# Reshaping a minibinder for a Lentisphaerota four helix bundle protein

A tryptophan, with its broad double ring, stands out at this site on the target, a four helix bundle protein from Lentisphaerota. The binder is an 81-residue, three-helix minibinder.

Target sequence: MARKFEEIPVWQKARELCRRIYSVTKQKPFCYDRGLVDQITRAAVSVLSNIAEGVERGSTAELLQFLFIAKGSAGEVRAQLYVAEDQNYITNKESEELRNAAQEISYQLSNWIKSLQTPDAPVGPRYNKEKSKSDKIYEENHHFWEEKARKDYEERIKEK

Starting binder: SRDADFFGNIKWMIIMLFEVLPDEYSNRGKVRFLENLRRQVRDYRGDPESSEEMRRYIDQLIEASEEDAEEEEAEEAEAEQ

Modelled complex:
Amino acid sequence: MARKFEEIPVWQKARELCRRIYSVTKQKPFCYDRGLVDQITRAAVSVLSNIAEGVERGSTAELLQFLFIAKGSAGEVRAQLYVAEDQNYITNKESEELRNAAQEISYQLSNWIKSLQTPDAPVGPRYNKEKSKSDKIYEENHHFWEEKARKDYEERIKEK
Amino acid sequence: SRDADFFGNIKWMIIMLFEVLPDEYSNRGKVRFLENLRRQVRDYRGDPESSEEMRRYIDQLIEASEEDAEEEEAEEAEAEQ
């Protein structure tokens, strides 16, 4: 079944962070510091791009690799916002709000990474077996949680 | 909302486990993955009803995955004889 990274909350937060970073970097005098603008916008784009790429690859090892990169890029955004604040390109309040958004993304990515790093290795494909008990439970509840996630996403967009 | 973000991320980690990465985890590995999610839900301070619903779902998945793991381990033990 095709699952879209656009539905993942941490990706949605990364997209919103990126939008806000581009918004502040277009304002004077921030926009005149081309070096910082280039660095921070590249870092912001890297967050959402690496989450998406990790999900699209479909293996635990690749997902981990790209989530670590995304987390590192969120840290870069947070660090560079201090530079923007020190230069008075953004207010202390704007800097704090954006840094908190970047930090929340990093926290969510850390939780995801932690879950993926279980010490147990795969036993192998589930060939020649009827659906397992856990697969049946998952399938029975899938529609409920998918619908709940859709409603929550639509409400988030409306609040913006 | 913060609740929507939190429970949405938990939901997506479950989806990844069962739909995207199903061959990457043994049944015992699924248990460990789900136990991590249960701890996250337990520690989260959000809507109690939503937390309880998600906790019950995760508990059901854990119980089923533990039964699957026990069957898998018993089959492996027989094959080694």

All structures and outcomes here are computed predictions, untested by experiment. Each candidate is compared with its parent, the best design so far. Mutations are always in the binder, which begins with no reliable placement on the target.

## E19N

The first mutation is E19N, and predicted binding worsens. It replaces a negative side chain in helix 1 with a shorter, neutral one. Neither version docks convincingly, so contacts cannot explain the decline.

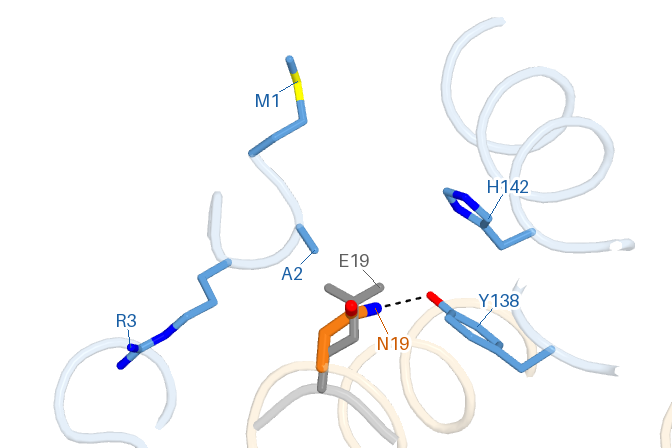
E19N, with the old side chain gray, the new one orange, and target residues including Arg3 and Tyr138 blue. Dashes in these pictures mark polar contacts in a single prediction; the text goes by what most predictions agree on, which may be fewer bonds.

## A4E

The model says A4E leaves binding about the same. Adding a negative charge to helix 1 does not settle the binder's placement, and the starting design remains the parent.

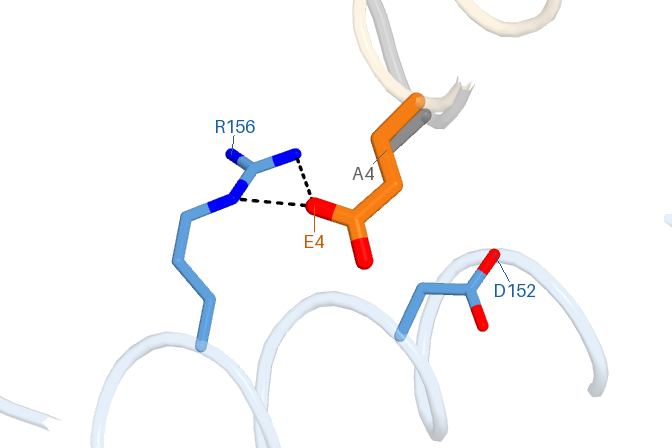
A4E with target Asp152 and Arg156.

## M13Q+L21F

The M13Q+L21F variant is predicted to bind more strongly and becomes the parent. A defined interface appears. In helix 1, Gln13 rests against target Trp112 and hydrogen bonds to target Ser115. In the following loop, Phe21 covers target Gly58, Ser59, Thr60 and Leu63. The amide and the ring arrive together, so neither earns sole credit.

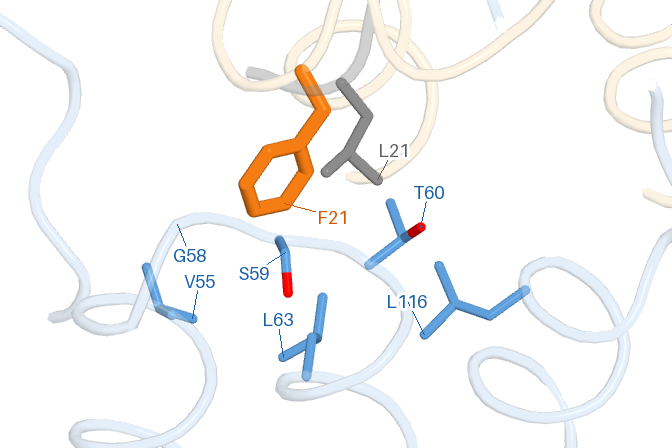
L21F with target Gly58, Ser59, Thr60 and Leu63.

## Y25T

As a variant of this parent, Y25T is a far weaker predicted binder. Loop residue Tyr25 lies against target Thr60, whereas threonine leaves the docking uncertain. Its short side chain probably cannot replace the ring's surface.

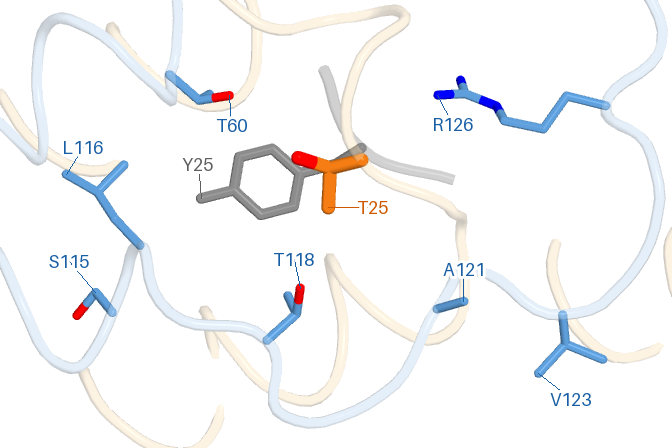
Y25T with target Thr60, Leu116 and Ala121.

## F21I+E76Q

Next comes F21I+E76Q, and computed binding worsens, with no dependable placement. Phe21 touches the target patch around Thr60, while Glu76 in helix 3 has no lasting target partner. Branched isoleucine fitting poorly is therefore the likelier cause, though it is not tested alone.

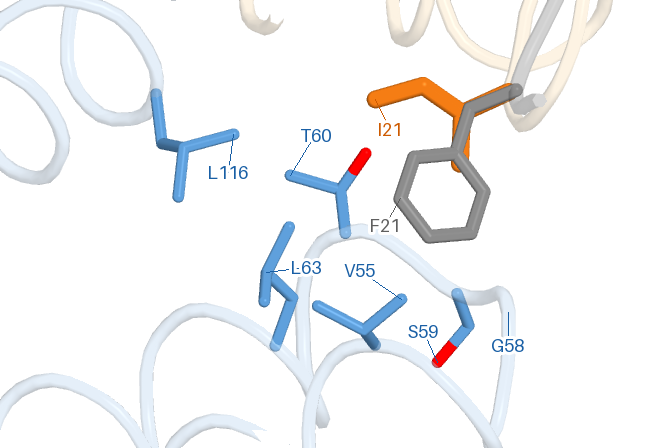
F21I with target Gly58, Ser59, Thr60 and Leu63.

## Q13N

According to the model, Q13N weakens the interface, and the binder's position becomes unclear. Asparagine keeps the amide but is a carbon shorter, perhaps too short to lie against target Trp112 while reaching Ser115.

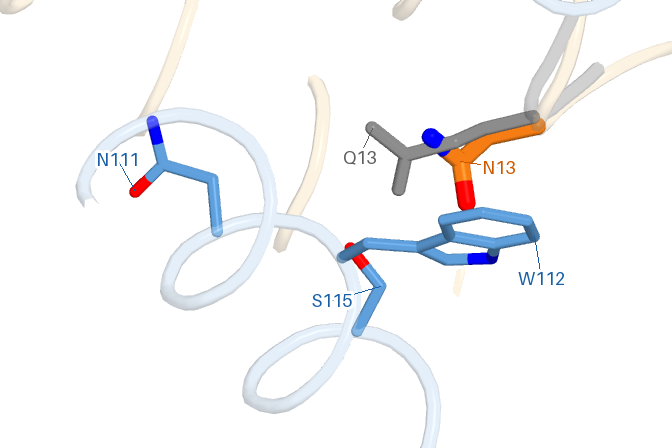
Q13N with target Asn111, Trp112 and Ser115.

## V20L

The V20L variant is expected to bind much like the parent and is not kept. At the end of helix 1, valine touches target Arg3, and the longer leucine also reaches Met1. Elsewhere, binder Arg2 meets target Glu104, but binder Phe21 leaves target Thr60, suggesting an even trade.

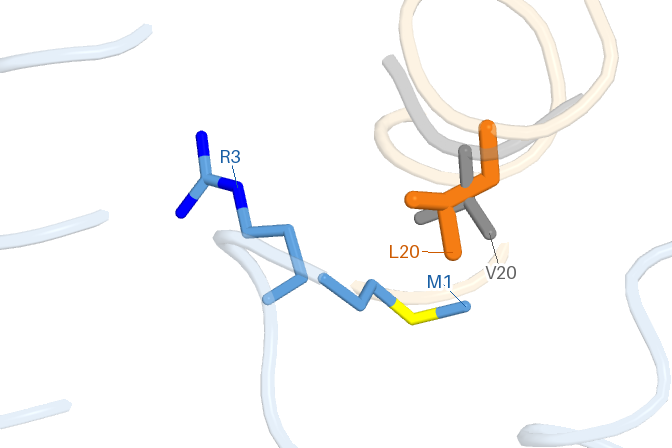
V20L with target Met1 and Arg3.

## F21M

Relative to the parent, F21M is an equally effective binder in the prediction. Methionine retains target Gly58, Ser59 and Leu63 but loses Thr60, whose backbone gains a hydrogen bond from binder Glu24. A flexible hydrophobic chain can apparently stand in for the ring, though Phe21 stays.

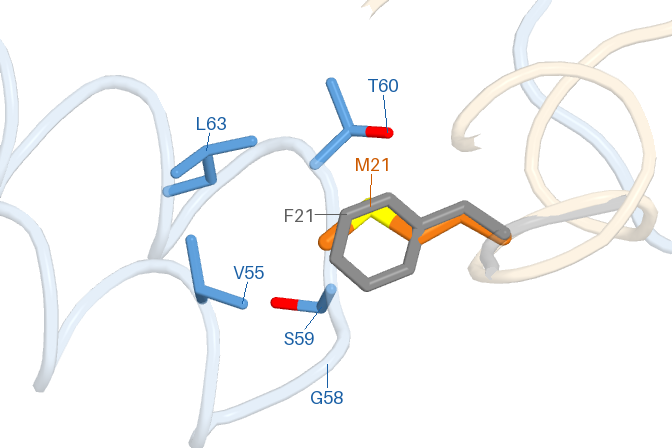
F21M with target Gly58, Ser59, Thr60 and Leu63.

## N9F

With N9F, predicted binding worsens. Asn9 in helix 1 touches target Pro9 and hydrogen bonds to target Gln108 and the Val10 backbone. Phenylalanine yields no trustworthy arrangement: it cannot make those bonds, and its rigid ring may fit too poorly to compensate.

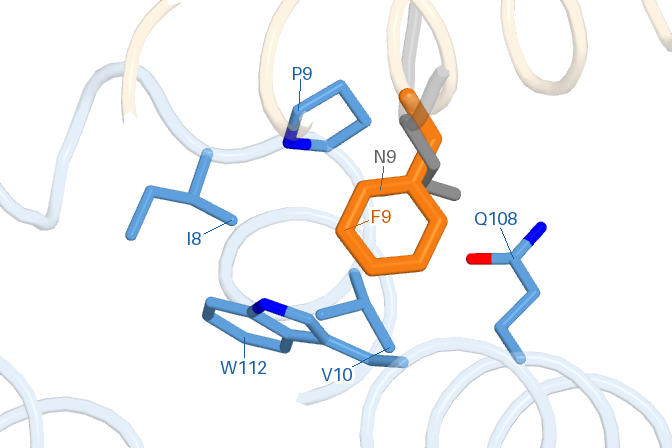
N9F with target Pro9, Val10, Gln108 and Trp112.

## E24R+Y57F

The model finds that E24R+Y57F weakens the interface, leaving the docking unresolved. Loop residue Glu24 hydrogen bonds to target Thr60, and Tyr57 in helix 3 leans on target Asn141 and Trp145. The charge reversal, the missing hydroxyl or both could be responsible.

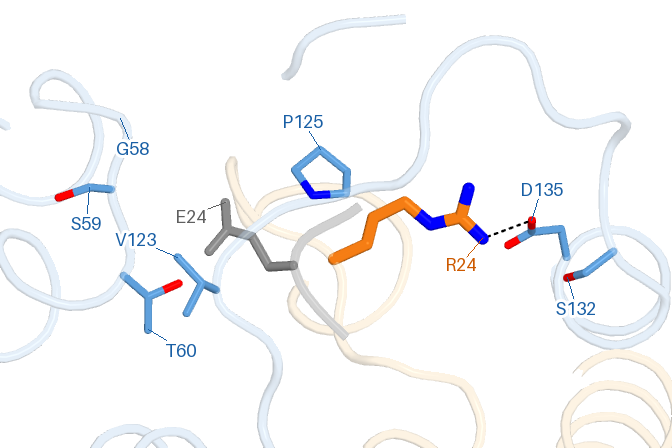
E24R with target Ser59, Thr60 and Val123.

## E24I+R28M

The E24I+R28M variant is predicted to bind far more weakly, without a settled position. Isoleucine cannot reproduce the hydrogen bond from Glu24 to target Thr60, while Arg28 in helix 2 only grazes target Asp120. Suspicion again falls on position 24, but neither paired candidate isolates it.

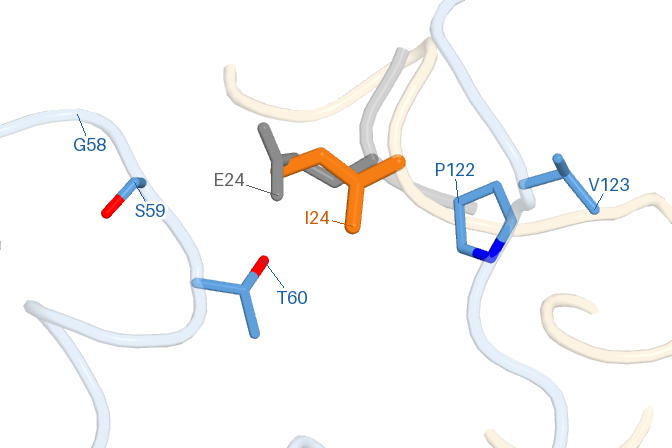
E24I with target Ser59, Thr60 and Pro122.

## N9M

As a variant of the parent, N9M is a far stronger predicted binder and is carried forward. Methionine gives up asparagine's hydrogen bonds and nestles among target Ile8, Pro9, Val10, Gln108 and Trp112, although binder Arg32 loses target Thr118. This largely nonpolar pocket seems to reward a hydrophobic chain that can bend to fit, as phenylalanine's ring cannot.

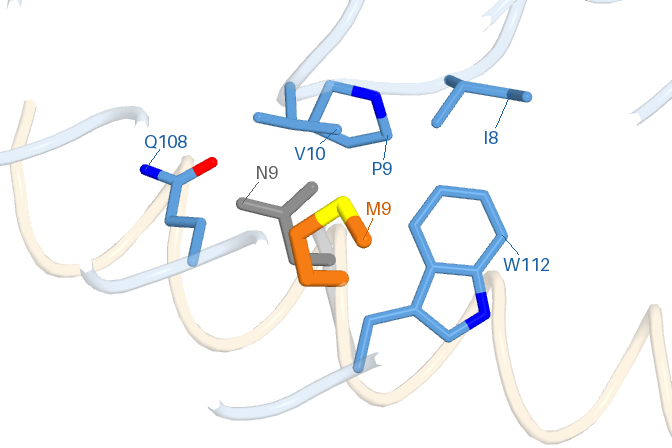
N9M with target Ile8, Pro9, Val10, Gln108 and Trp112.

## Q60E

For Q60E, computed binding holds, and the parent stays. Either side chain at this helix 3 position only brushes target Ile137 and Asn141. A new salt bridge between binder Glu67 and target Lys133 brings no evident benefit.

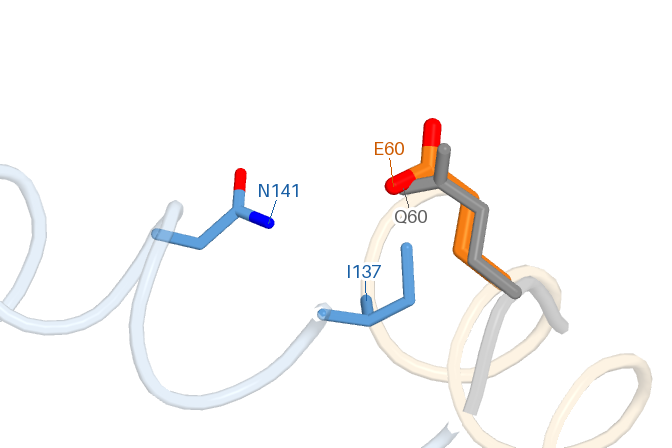
Q60E with target Ile137 and Asn141.

## K11L+I15D

The model says K11L+I15D weakens the interface. In helix 1, Leu11 keeps lysine's contact with target Trp145 but not with Glu146. Asp15 touches target Arg3 and Tyr138 as isoleucine does, adding a salt bridge to the first and a hydrogen bond to the second. However, binder Glu19 loses its own bridge to target Arg3, and binder Tyr25 leaves target Thr60. Aspartate may merely take over an existing charge pairing while sacrificing hydrophobic surface, though the two mutations' effects cannot be separated.

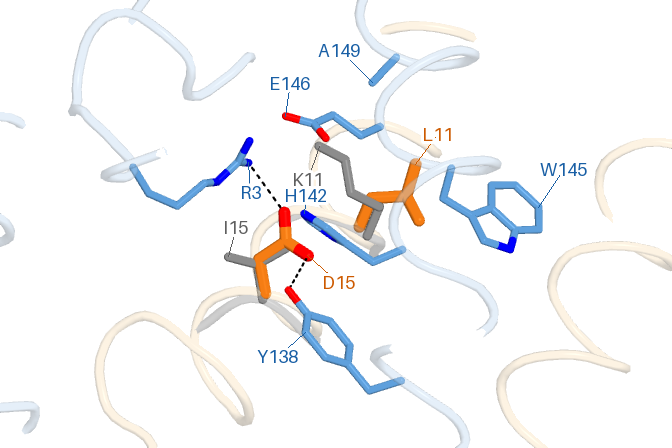
K11L+I15D with target Arg3, Tyr138, Trp145 and Glu146.

## A4E on the current parent

The A4E variant again matches its parent in predicted binding, so alanine remains. Ala4 touches target Asp152, whereas glutamate merely skims target Arg156 without forming a salt bridge. Binder Arg32 regains target Thr118, to no clear advantage.

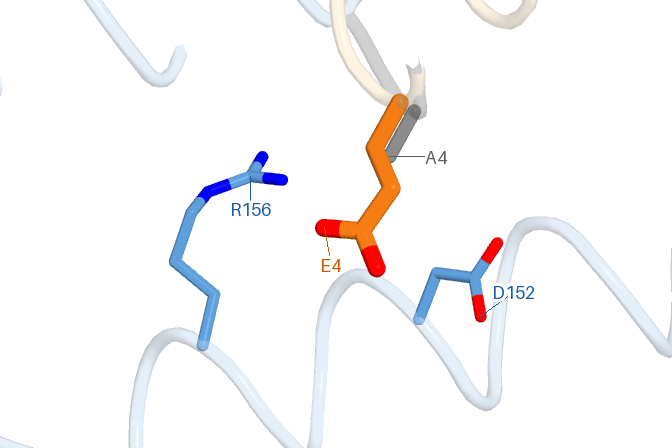
A4E with target Asp152 and Arg156.

## K11D

Compared with the parent, K11D is a stronger binder in the model and is kept. Aspartate stays against target Trp145 and gives up lysine's contact with target Glu146. The new contacts lie farther along the chain: binder Asp23 and Ser26 form backbone-to-backbone hydrogen bonds with target Val123 and Ala121, respectively, and binder Asn27 meets target Tyr127. The two loops may be settling together, although the local contacts do not explain why.

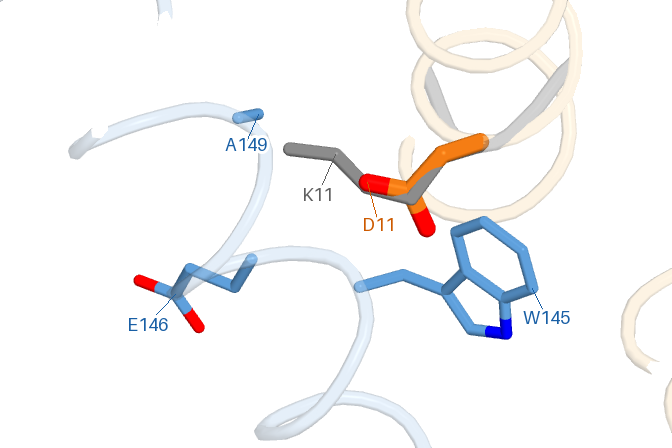
K11D with target Trp145, Glu146 and Ala149.

## F6Y

With F6Y, predicted binding worsens sharply. Phe6 in helix 1 has no consistent target partner, and tyrosine only just reaches target Tyr107 and Asn111. Meanwhile, the contacts newly made by binder Asp23, Ser26 and Asn27 disappear. The added hydroxyl may shift the binder enough to unseat that distant loop.

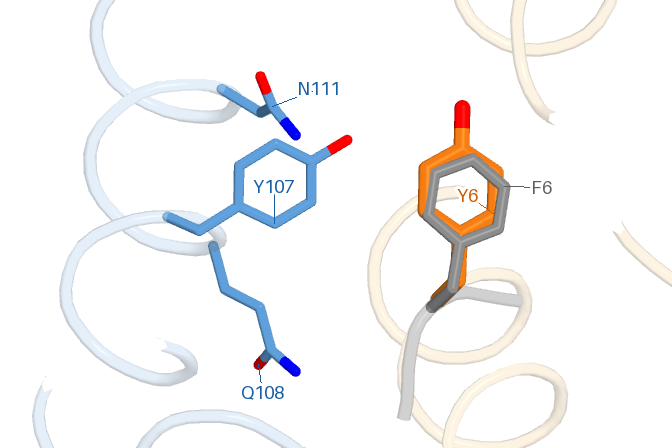
F6Y with target Tyr107, Gln108 and Asn111.

## F18Q

According to the model, F18Q weakens the interface. Phe18 in helix 1 spans target Ser134, Asp135 and Tyr138, while glutamine keeps only Tyr138. Binder Leu61 picks up target Ser134, but binder Ser26 loses its bond to target Ala121, and target Tyr127 loses its contact with binder Asn27 and its hydrogen bond to binder Asp68. The ring probably helps brace this whole region.

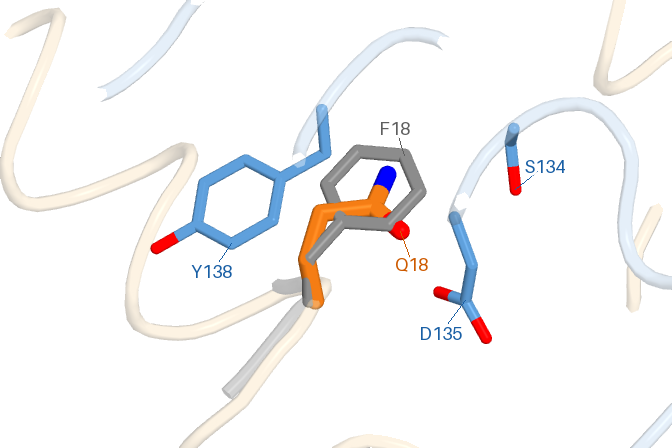
F18Q with target Ser134, Asp135 and Tyr138.

## The resulting design

The best design carries N9M+K11D+M13Q+L21F. It is predicted to bind far better than the start, with a confidently modelled interface.

Final binder: SRDADFFGMIDWQIIMLFEVFPDEYSNRGKVRFLENLRRQVRDYRGDPESSEEMRRYIDQLIEASEEDAEEEEAEEAEAEQ

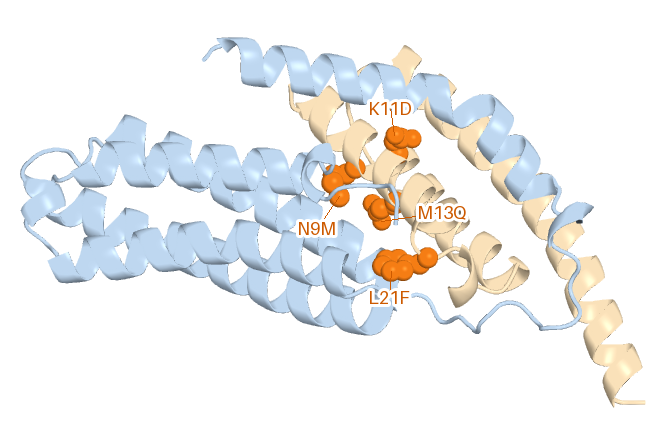
The final complex, with the target pale blue, the binder pale orange, and side chains that differ from the start as orange spheres.

## What this target wants from a binder

Around target Trp112, the predictions favor flexible, hydrophobic methionine at binder position 9 and glutamine at 13, long enough to reach target Ser115. Along the target helix bearing Tyr138 and Trp145, they favor phenylalanine at binder position 18, aspartate at 11 and, less certainly, a hydrophobic residue at 15.

Near target Thr60, they favor a binder loop with phenylalanine or methionine at 21, tyrosine at 25 and probably glutamate at 24. Backbone pairing between this loop and target Ala121 and Val123 accompanies stronger predicted binding.

The predictions argue against phenylalanine at binder position 9, tyrosine at 6, shorter side chains at 13 or 25, and replacing the ring at 18 with an amide. They also give little reason to chase extra salt bridges: here, close fit appears to matter more.